Researcher: The target is the lipocalin Cav p 2.0101-like, from Muridae, and the binder is a nanobody; each chain is numbered straight along its sequence.

Target sequence: MEALWLALVFTWICSRSGSNGQLNVTQISGDWHTIAIAATEIDVITDDGLLKLFFRHLECSKQCKEIILTFYGEVDEECEKFEVKAQNRYLDWFTFTYSGDRYFKIKYVSSASMIIFGYYLKDELYSKYVFILLGKGNSVSEADQQKFTDAYNSIGMSKENVRYLLDKDICPK

Starting nanobody: QVQLQESGGGLVQAGGSLRLSCAASGSSLIPEFMGWYRQAPGKQREFVAISLADDIRYAGSVKGRFTISRDNAKNTVYLQMNSLEPEDTAVYYCNVVYDDKIYWGQGTQVTVSA

Structure prediction before any mutation:
């Protein structure tokens, strides 16, 4: 009886270790490139868009309680490099400062792709959302593309909300 | 599956106070973002306040007058509205981000008379 009870409690504890507290450092850390971005407001990911971000590297520290984000922003066809520290604040959400406070979570990660879900305020009037598809190479599988499509569709975005950015990435490797 | 129930709206005179509540039900997970938005007649819906745990943001027009709080044990977010002005008249909507999905309440009317 007591051995079975301890096994049940142990199983409960292990299965309760959820998506937030068990981020895989090995899967997240590394070089990543922006494949596509979906946004509620398309202007934030088109020319001069604040969230038109060309990722280069993510590095976990403190067991992914902190993630160093390395990316370029583009202003007037010139690239500016940013290295910002994102901190896990609540459940699986991270915050960082980049032209204001930004919030994101890693919705999906594999050896080949990552989907980031972000939340931002535009002009203090509207809450807006973004999905970012990162890849290790120049493309992602059809299955991972479908995961990205399903993600942005789930909150009412459509293909008009999406920009594929690999061929727009003029920034240093 | 996730259901939002707002309450606490009504008619109040300028300078008065109201407290809005929004309870989320239908899931055992703790909501991630909880917040309040409002829409005045003929205007677009606008941000009022949002909470991610102890990280709280307010619209400039309500800062100092409104206070958001949350009770995670009840999955409920509150908006204490003090020093109400006629310009605060709107339908107030609860918003919850939960398991990568966005849920909206049906809204509660707040009317502030001069």
């Amino acid at each position: 009886m007591e051995a079975l009870w301890l096994a049940l409690v142990f199983t409960w504890i292990c299965s309760r270790s959820g998506s937030n507290g068990q981020l895989n450092v090995t899967q997240i850390s590394g070089d990543w490139h922006t494949i596509a971005i979906a946004a509620t407001e398309i202007d934030v990911i088109t020319d001069d868009g604040l969230l038109k971000l060309f990722f280069r590297h993510l590095e976990c520290s403190k067991q992914c309680k902190e993630i160093i984000l390395t990316f370029y922003g583009e202003v007037d066809e010139e690239c500016e490099k940013f290295e910002v520290k994102a901190q896990n604040r609540y459940l699986d959400w991270f915050t960082f400062t980049y032209s204001g406070d930004r919030y994101f979570k890693i919705k999906y990660v594999s050896s080949a792709s990552m989907i980031i879900f972000g939340y931002y305020l535009k002009d203090e009037l509207y809450s807006k959302y973004v999905f970012i598809l990162l890849g290790k190479g120049n493309s992602v599988s059809e299955a991972d593309q479908q995961k990205f499509t399903d993600a942005y569709n789930s909150i009412g975005m459509s293909k008009e909300n999406v920009r594929y950015l690999l061929d727009k990435d003029i920034c240093p490797k | 599956q996730v259901q939002l129930q707002e309450s606490g709206g009504g008619l109040v005179q300028a300078g008065g106070s109201l407290r809005l509540s929004c309870a989320a039900s239908g899931s055992s997970l703790i909501p991630e973002f909880m917040g309040w938005y409002r829409q005045a007649p003929g205007k677009q819906r606008e941000f009022v306040a949002i909470s991610l745990a102890d990280d709280i943001r307010y619209a400039g027009s309500v800062k100092g007058r409104f206070t958001i709080s949350r009770d995670n044990a009840k999955n409920t977010v509150y908006l204490q509205m003090n020093s109400l002005e006629p310009e605060d008249t709107a339908v107030y909507y609860c918003n919850v981000v939960y398991d990568d999905k966005i849920y909206w309440g049906q809204g509660t009317q707040v009317t502030v008379s001069a």

Modeller: Both the structures and the binding effects discussed here are computed, the effects being judged from modelled interfaces, and nothing has been measured.

Researcher: Take Phe33 to Gln first, in the nanobody's CDR1. What does the mutant do?

Modeller: It is expected to hurt binding, so the starting design remains the running best. Phe33 lies against three aromatic residues of the target, Trp93, Tyr103 and Tyr119. The model cannot place Gln33 reliably at all. A polar amide is probably a poor substitute for a nonpolar ring in such aromatic surroundings.

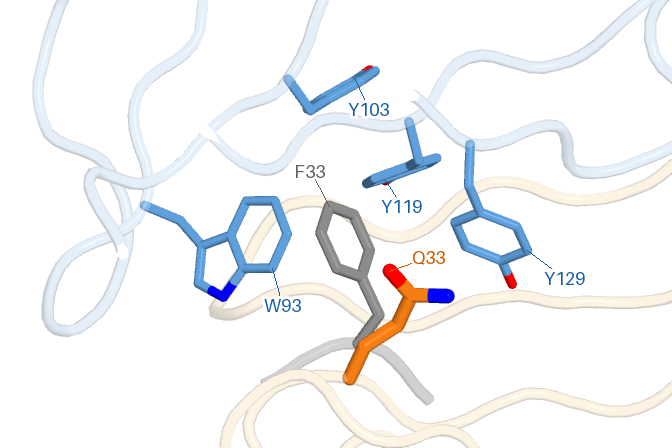
Close-up of Phe33 to Gln, with the old side chain in gray, the new one in orange and target residues Trp93, Tyr103, Tyr119 and Tyr129 in blue. The close-ups each come from a single predicted structure, whose polar contacts are dashed; the text counts only contacts that most of the models share.

Researcher: Next come two substitutions together: Asp55 to Val in CDR2 and Val97 to Ile in CDR3.

Modeller: As a pair they are expected to help, and this mutant becomes the running best. Asp55 hydrogen-bonds to the target's Tyr103 and rests against it, whereas Val55 makes only slight contact with Arg89 and Tyr103. At 97, the light contact with Trp93 and Phe117 extends to Tyr129. Elsewhere, the binder's Arg57 adds a salt bridge with the target's Glu124, which may compensate for the lost hydrogen bond. The two substitutions can't be credited separately.

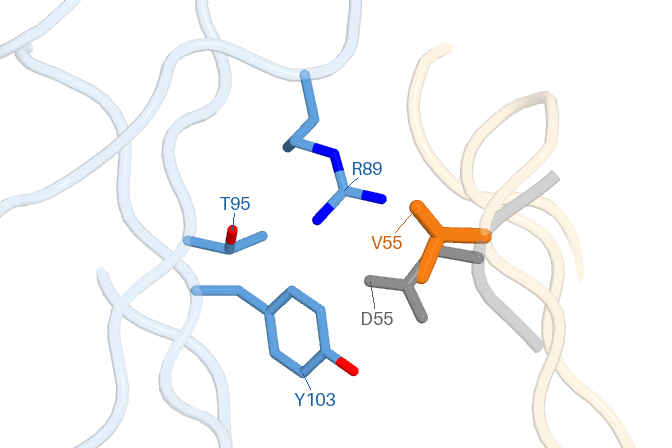
Close-up of Asp55 to Val, with target residues Arg89, Thr95 and Tyr103.

Researcher: Now Asp100 to Ile, in CDR3. The original side chain pairs with a lysine on the target, Lys107. Does removing that charge matter?

Modeller: The mutant is expected to help, and it is carried forward. Asp100 has a salt bridge with Lys107, but in the new model the neighbouring Asp99 of the binder makes that salt bridge instead. Ile100 still lies along Lys107 and also reaches Phe117, Phe131 and Ala151. The likely gain is nonpolar contact without losing the charge pairing.

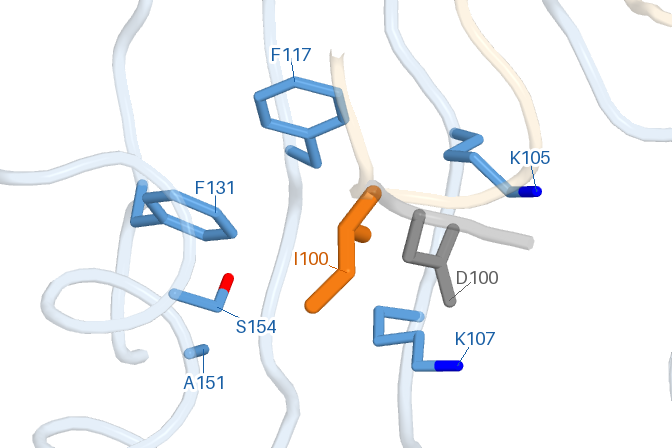
Close-up of Asp100 to Ile, with target residues Lys105, Lys107, Phe117, Phe131, Ala151 and Ser154.

Researcher: What about Ile50 to Val with Leu52 to Gly, both in CDR2?

Modeller: That combination is expected to hurt badly, and the running best stands. Before the change, Ile50 sits against the target's Tyr119, and Leu52 against Tyr90 and Trp93. Neither replacement has a dependable position in the model. Both are smaller, and glycine has no side chain to fill the space, so lost nonpolar contact is a plausible cause. The pair doesn't show which substitution matters more.

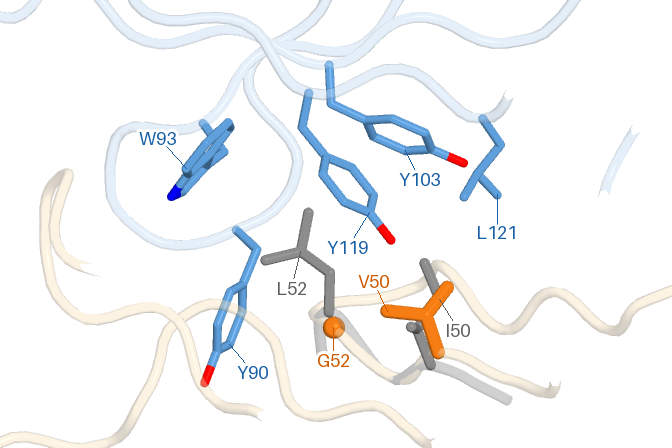
Close-up of Ile50 to Val and Leu52 to Gly, with target residues Tyr90, Trp93, Tyr103, Tyr119 and Leu121.

Researcher: A gentler-looking pair, then: Phe33 to Tyr in CDR1 and Leu52 to Ile in CDR2.

Modeller: Gentle on paper, yet this mutant too is expected to hurt badly, and it is set aside. Phe33 starts out against Trp93, Tyr103 and Tyr119, and Leu52 against Tyr90 and Trp93. The model places neither Tyr33 nor Ile52 with confidence. Tyrosine adds a polar hydroxyl and isoleucine changes only the shape, but the contacts don't say which is to blame.

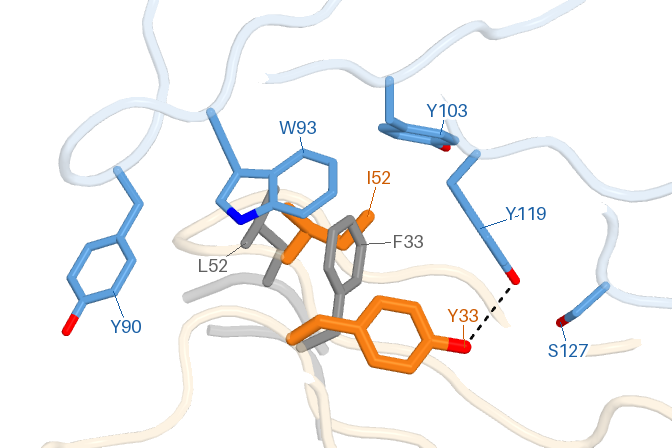
Close-up of Phe33 to Tyr and Leu52 to Ile, with target residues Tyr90, Trp93, Tyr103, Tyr119 and Ser127.

Researcher: Can position 52 be tested alone, with Leu52 to Pro?

Modeller: Yes, and by itself this substitution is expected to hurt severely, leaving the running best unchanged. Leu52 touches Tyr90 and Trp93 of the target; Pro52 loses both and leans on Tyr103 instead. Two contacts appear elsewhere in the binder, Glu32 against Leu91 and a hydrogen bond from Arg70 to Tyr90, but they don't seem to make up for it. Proline is smaller and more rigid than leucine, which may be why it covers this patch poorly.

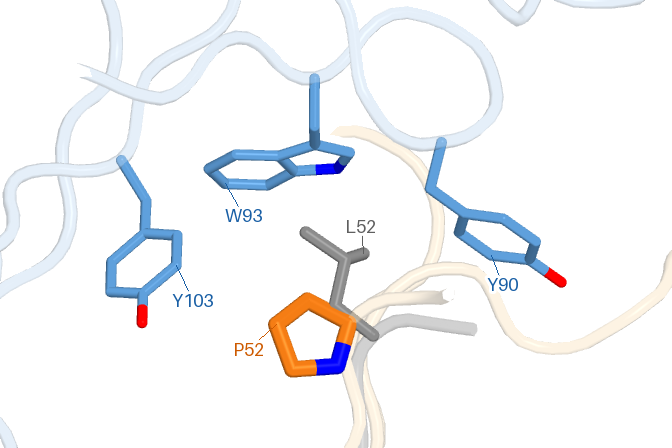
Close-up of Leu52 to Pro, with target residues Tyr90, Trp93 and Tyr103.

Researcher: Ile102, in CDR3, to Trp would put a much larger side chain there. Is bigger better?

Modeller: Not here: the mutant is expected to hurt, and it is not kept. Ile102 contacts the target's Tyr129 and Ile155, while Trp102 keeps only Tyr129. The binder's Ile100 also loses Ala151. New contacts form from Glu32 to Leu91 and from Arg57 to Leu121, without rescuing the prediction. Tryptophan may simply be too bulky for this spot.

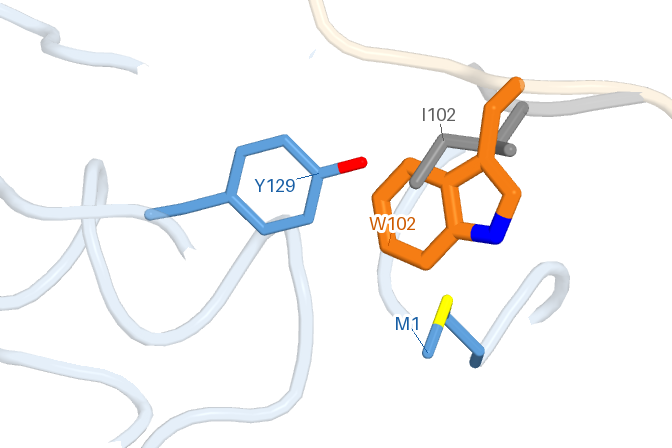
Close-up of Ile102 to Trp, the old binder laid onto the new pose, with target residues Met1 and Tyr129.

Researcher: Back to position 97 in CDR3, this time Ile97 to Thr.

Modeller: This one is expected to hurt, so Ile97 stays. The isoleucine has only light contact with the target's Trp93, Phe117, Tyr119 and Tyr129, but threonine has no steady contact at all. The binder's Ile102 also loses Ile155, although Ile30 gains Leu91. A shorter, more polar side chain probably suits these largely aromatic neighbours less well.

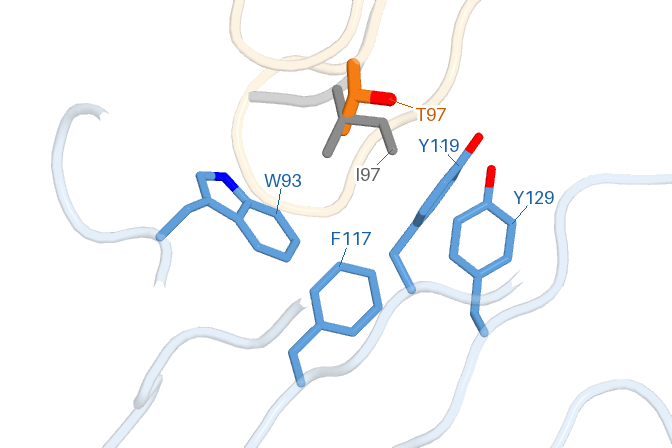
Close-up of Ile97 to Thr, with target residues Trp93, Phe117, Tyr119 and Tyr129.

Researcher: And Phe33 to Leu, in CDR1? That gives up the ring but stays nonpolar.

Modeller: It is expected to help, and the mutant becomes the running best. That is surprising from the contacts of residue 33 alone: Phe33 touches Trp93, Tyr103 and Tyr119, and Leu33 keeps only Tyr119. Around it, the binder's Ile50 picks up Tyr103 and Arg57 picks up Leu121, while Asp54 loses its salt bridge with Arg89. Perhaps the smaller nonpolar side chain lets its neighbours settle better, but the contacts don't prove it.

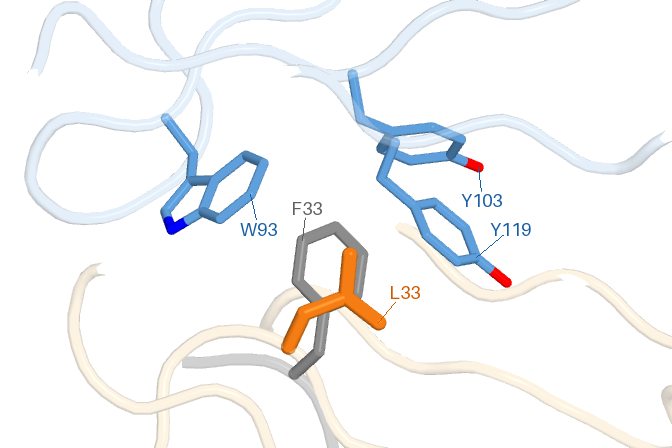
Close-up of Phe33 to Leu, with target residues Trp93, Tyr103 and Tyr119.

Researcher: Does Ile50 to Leu, in CDR2, change anything?

Modeller: Very little: the substitution is expected to be about neutral, and the running best keeps Ile50. Either side chain rests against Tyr103 and Tyr119 of the target. The one recorded loss is the binder's Leu52 letting go of Tyr103. The two residues are equal in size and both nonpolar, which fits the flat result.

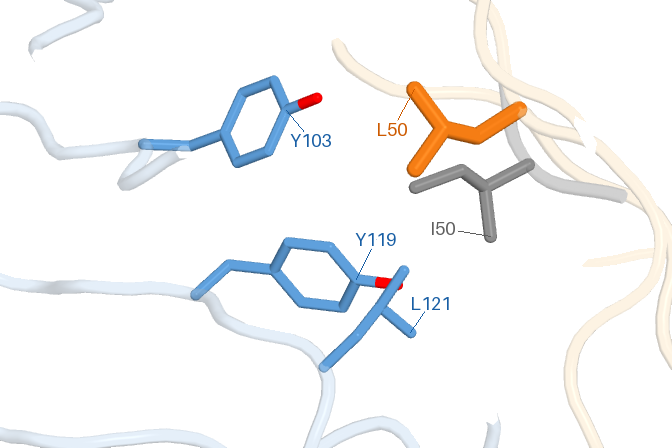
Close-up of Ile50 to Leu, with target residues Tyr103, Tyr119 and Leu121.

Researcher: Glu32, in CDR1, sits near a target residue of the same charge, Asp92. Would Glu32 to Trp be an improvement?

Modeller: No, it is expected to hurt, and the glutamate is retained. Glu32 does lie close to Asp92, but it also forms a salt bridge with Lys105 and both hydrogen-bonds to and packs against Trp93. Trp32 contacts Tyr90, Trp93 and Tyr119 instead. Meanwhile Ile50 loses Tyr103, Leu52 loses Trp93 and Arg57 loses Leu121. The added aromatic contact apparently doesn't repay the lost charge pairing.

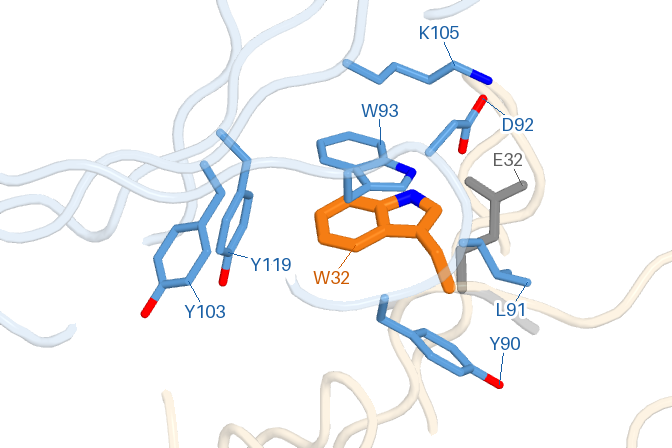
Close-up of Glu32 to Trp, with target residues Tyr90, Leu91, Asp92, Trp93, Tyr103, Lys105 and Tyr119.

Researcher: Two CDR3 substitutions together now, Ile97 to Glu and Ile102 to His.

Modeller: They are expected to hurt badly, and neither is kept. Ile97 brushes Trp93, Phe117 and Tyr129 on the target, and Ile102 rests on Tyr129 and Ile155. Neither Glu97 nor His102 settles into a trustworthy position. Polar groups probably fit poorly where the isoleucines meet mostly nonpolar surfaces, though the damage can't be divided between them.

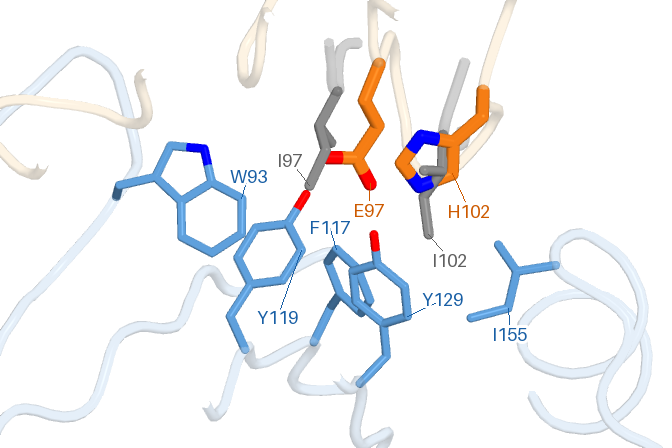
Close-up of Ile97 to Glu and Ile102 to His, with target residues Trp93, Phe117, Tyr119, Tyr129 and Ile155.

Researcher: What if the charge at 57 goes, with Arg57 to Leu in CDR2?

Modeller: The mutant is expected to hurt severely, so Arg57 remains. The arginine makes salt bridges with two acidic target residues, Asp101 and Glu124, and lies against Leu121. Leu57 touches only Tyr103, which the binder's Ile50 and Leu52 both give up. Losing the positive charge opposite two negative ones is the likeliest reason.

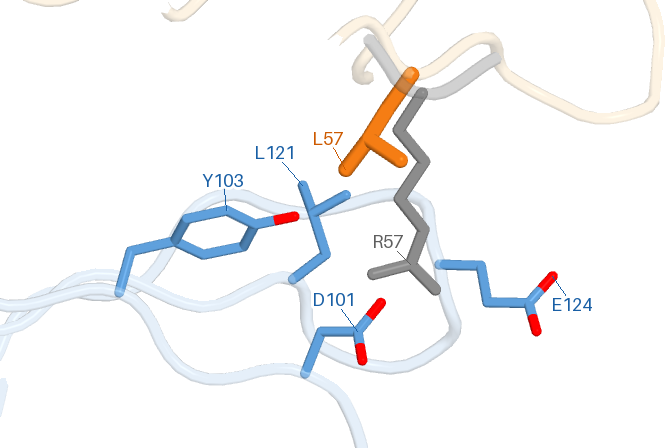
Close-up of Arg57 to Leu, with target residues Asp101, Tyr103, Leu121 and Glu124.

Researcher: Return to CDR1 with Glu32 to Asp, which preserves the charge.

Modeller: Even so, it is expected to hurt, and the running best is unchanged. Asp32 shows the same kinds of contact as Glu32: the salt bridge with Lys105, the hydrogen bond and packing with Trp93, and the unfavourable closeness to Asp92. One difference is that the binder's Asp99 now also comes near Asp92, adding like-charge repulsion. That may contribute, but the contacts explain the result only partly.

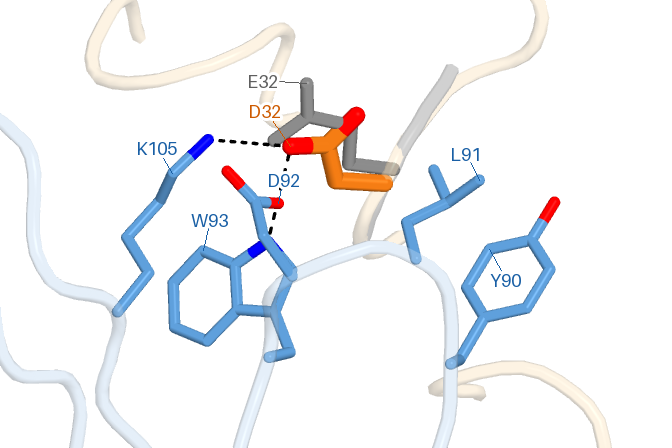
Close-up of Glu32 to Asp, with target residues Tyr90, Leu91, Asp92, Trp93 and Lys105.

Researcher: Consider Met34 to Val in CDR1 with Ala53 to Gly in CDR2.

Modeller: Together they are expected to help, and this mutant replaces the running best. Residue 34 has no steady contact with the target before or after. Ala53 sits against Tyr90, and Gly53 only grazes it. The binder's Arg70 now packs against Tyr90, while Leu52 loses Tyr103. These small shifts don't clearly explain the gain, and the two substitutions can't be separated.

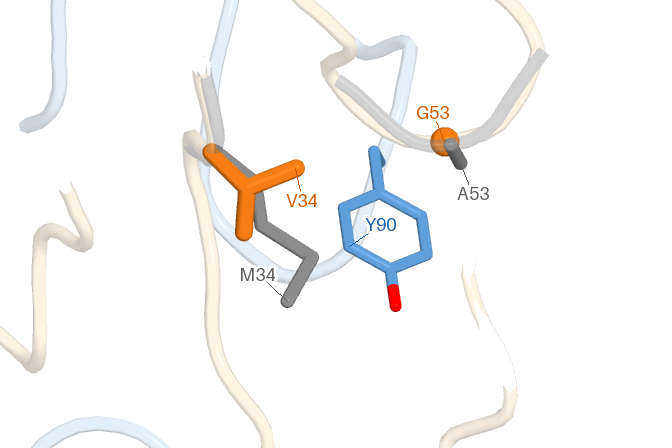
Close-up of Met34 to Val and Ala53 to Gly, with target residue Tyr90.

Researcher: Which design is the best overall, and how does it compare with the start?

Modeller: It is that last mutant, carrying Leu33, Val34, Gly53, Val55, Ile97 and Ile100. It is predicted to bind far better than the starting design.

Best design: QVQLQESGGGLVQAGGSLRLSCAASGSSLIPELVGWYRQAPGKQREFVAISLGDVIRYAGSVKGRFTISRDNAKNTVYLQMNSLEPEDTAVYYCNVIYDIKIYWGQGTQVTVSA

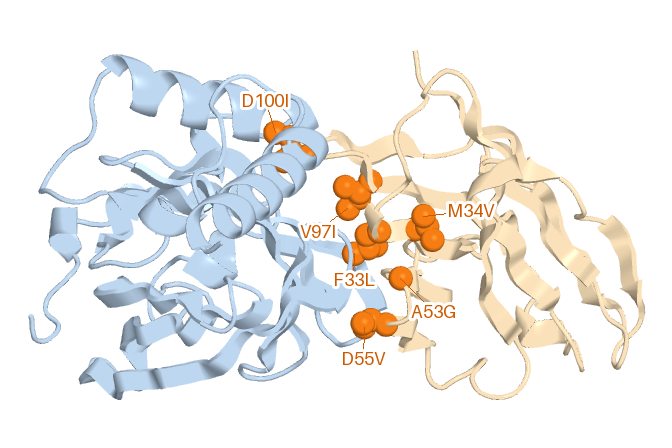
The whole final complex, with the target in pale blue, the nanobody in pale orange and the side chains that differ from the start as orange spheres.

Researcher: So what does this target want from a binder?

Modeller: The predictions favor a nonpolar core with charges placed around it. At 52, leucine should stay: proline alone is expected to be very damaging, and the pairs containing glycine or isoleucine also do badly. Position 33 favors leucine over phenylalanine, and glutamine is worse; tyrosine was seen only in a pair. Position 50 accepts isoleucine or leucine equally.

In CDR3, isoleucine is favored at 100 over aspartate, at 97 over threonine, and at 102 over tryptophan. Glutamate at 97 and histidine at 102 look poor too, but only as a pair.

The charges need matching partners. Arg57 faces the target's Asp101 and Glu124, and Glu32 faces Lys105; neither aspartate nor tryptophan replaces that glutamate well. Asp99 pairs with Lys105 and Lys107, though it was never varied.

What to avoid, then, is polarity in the nonpolar core, excess bulk at 102 and loss of the charge at 57. The benefits seen with Val55, Val34 and Gly53 come from paired substitutions, so their separate value remains open.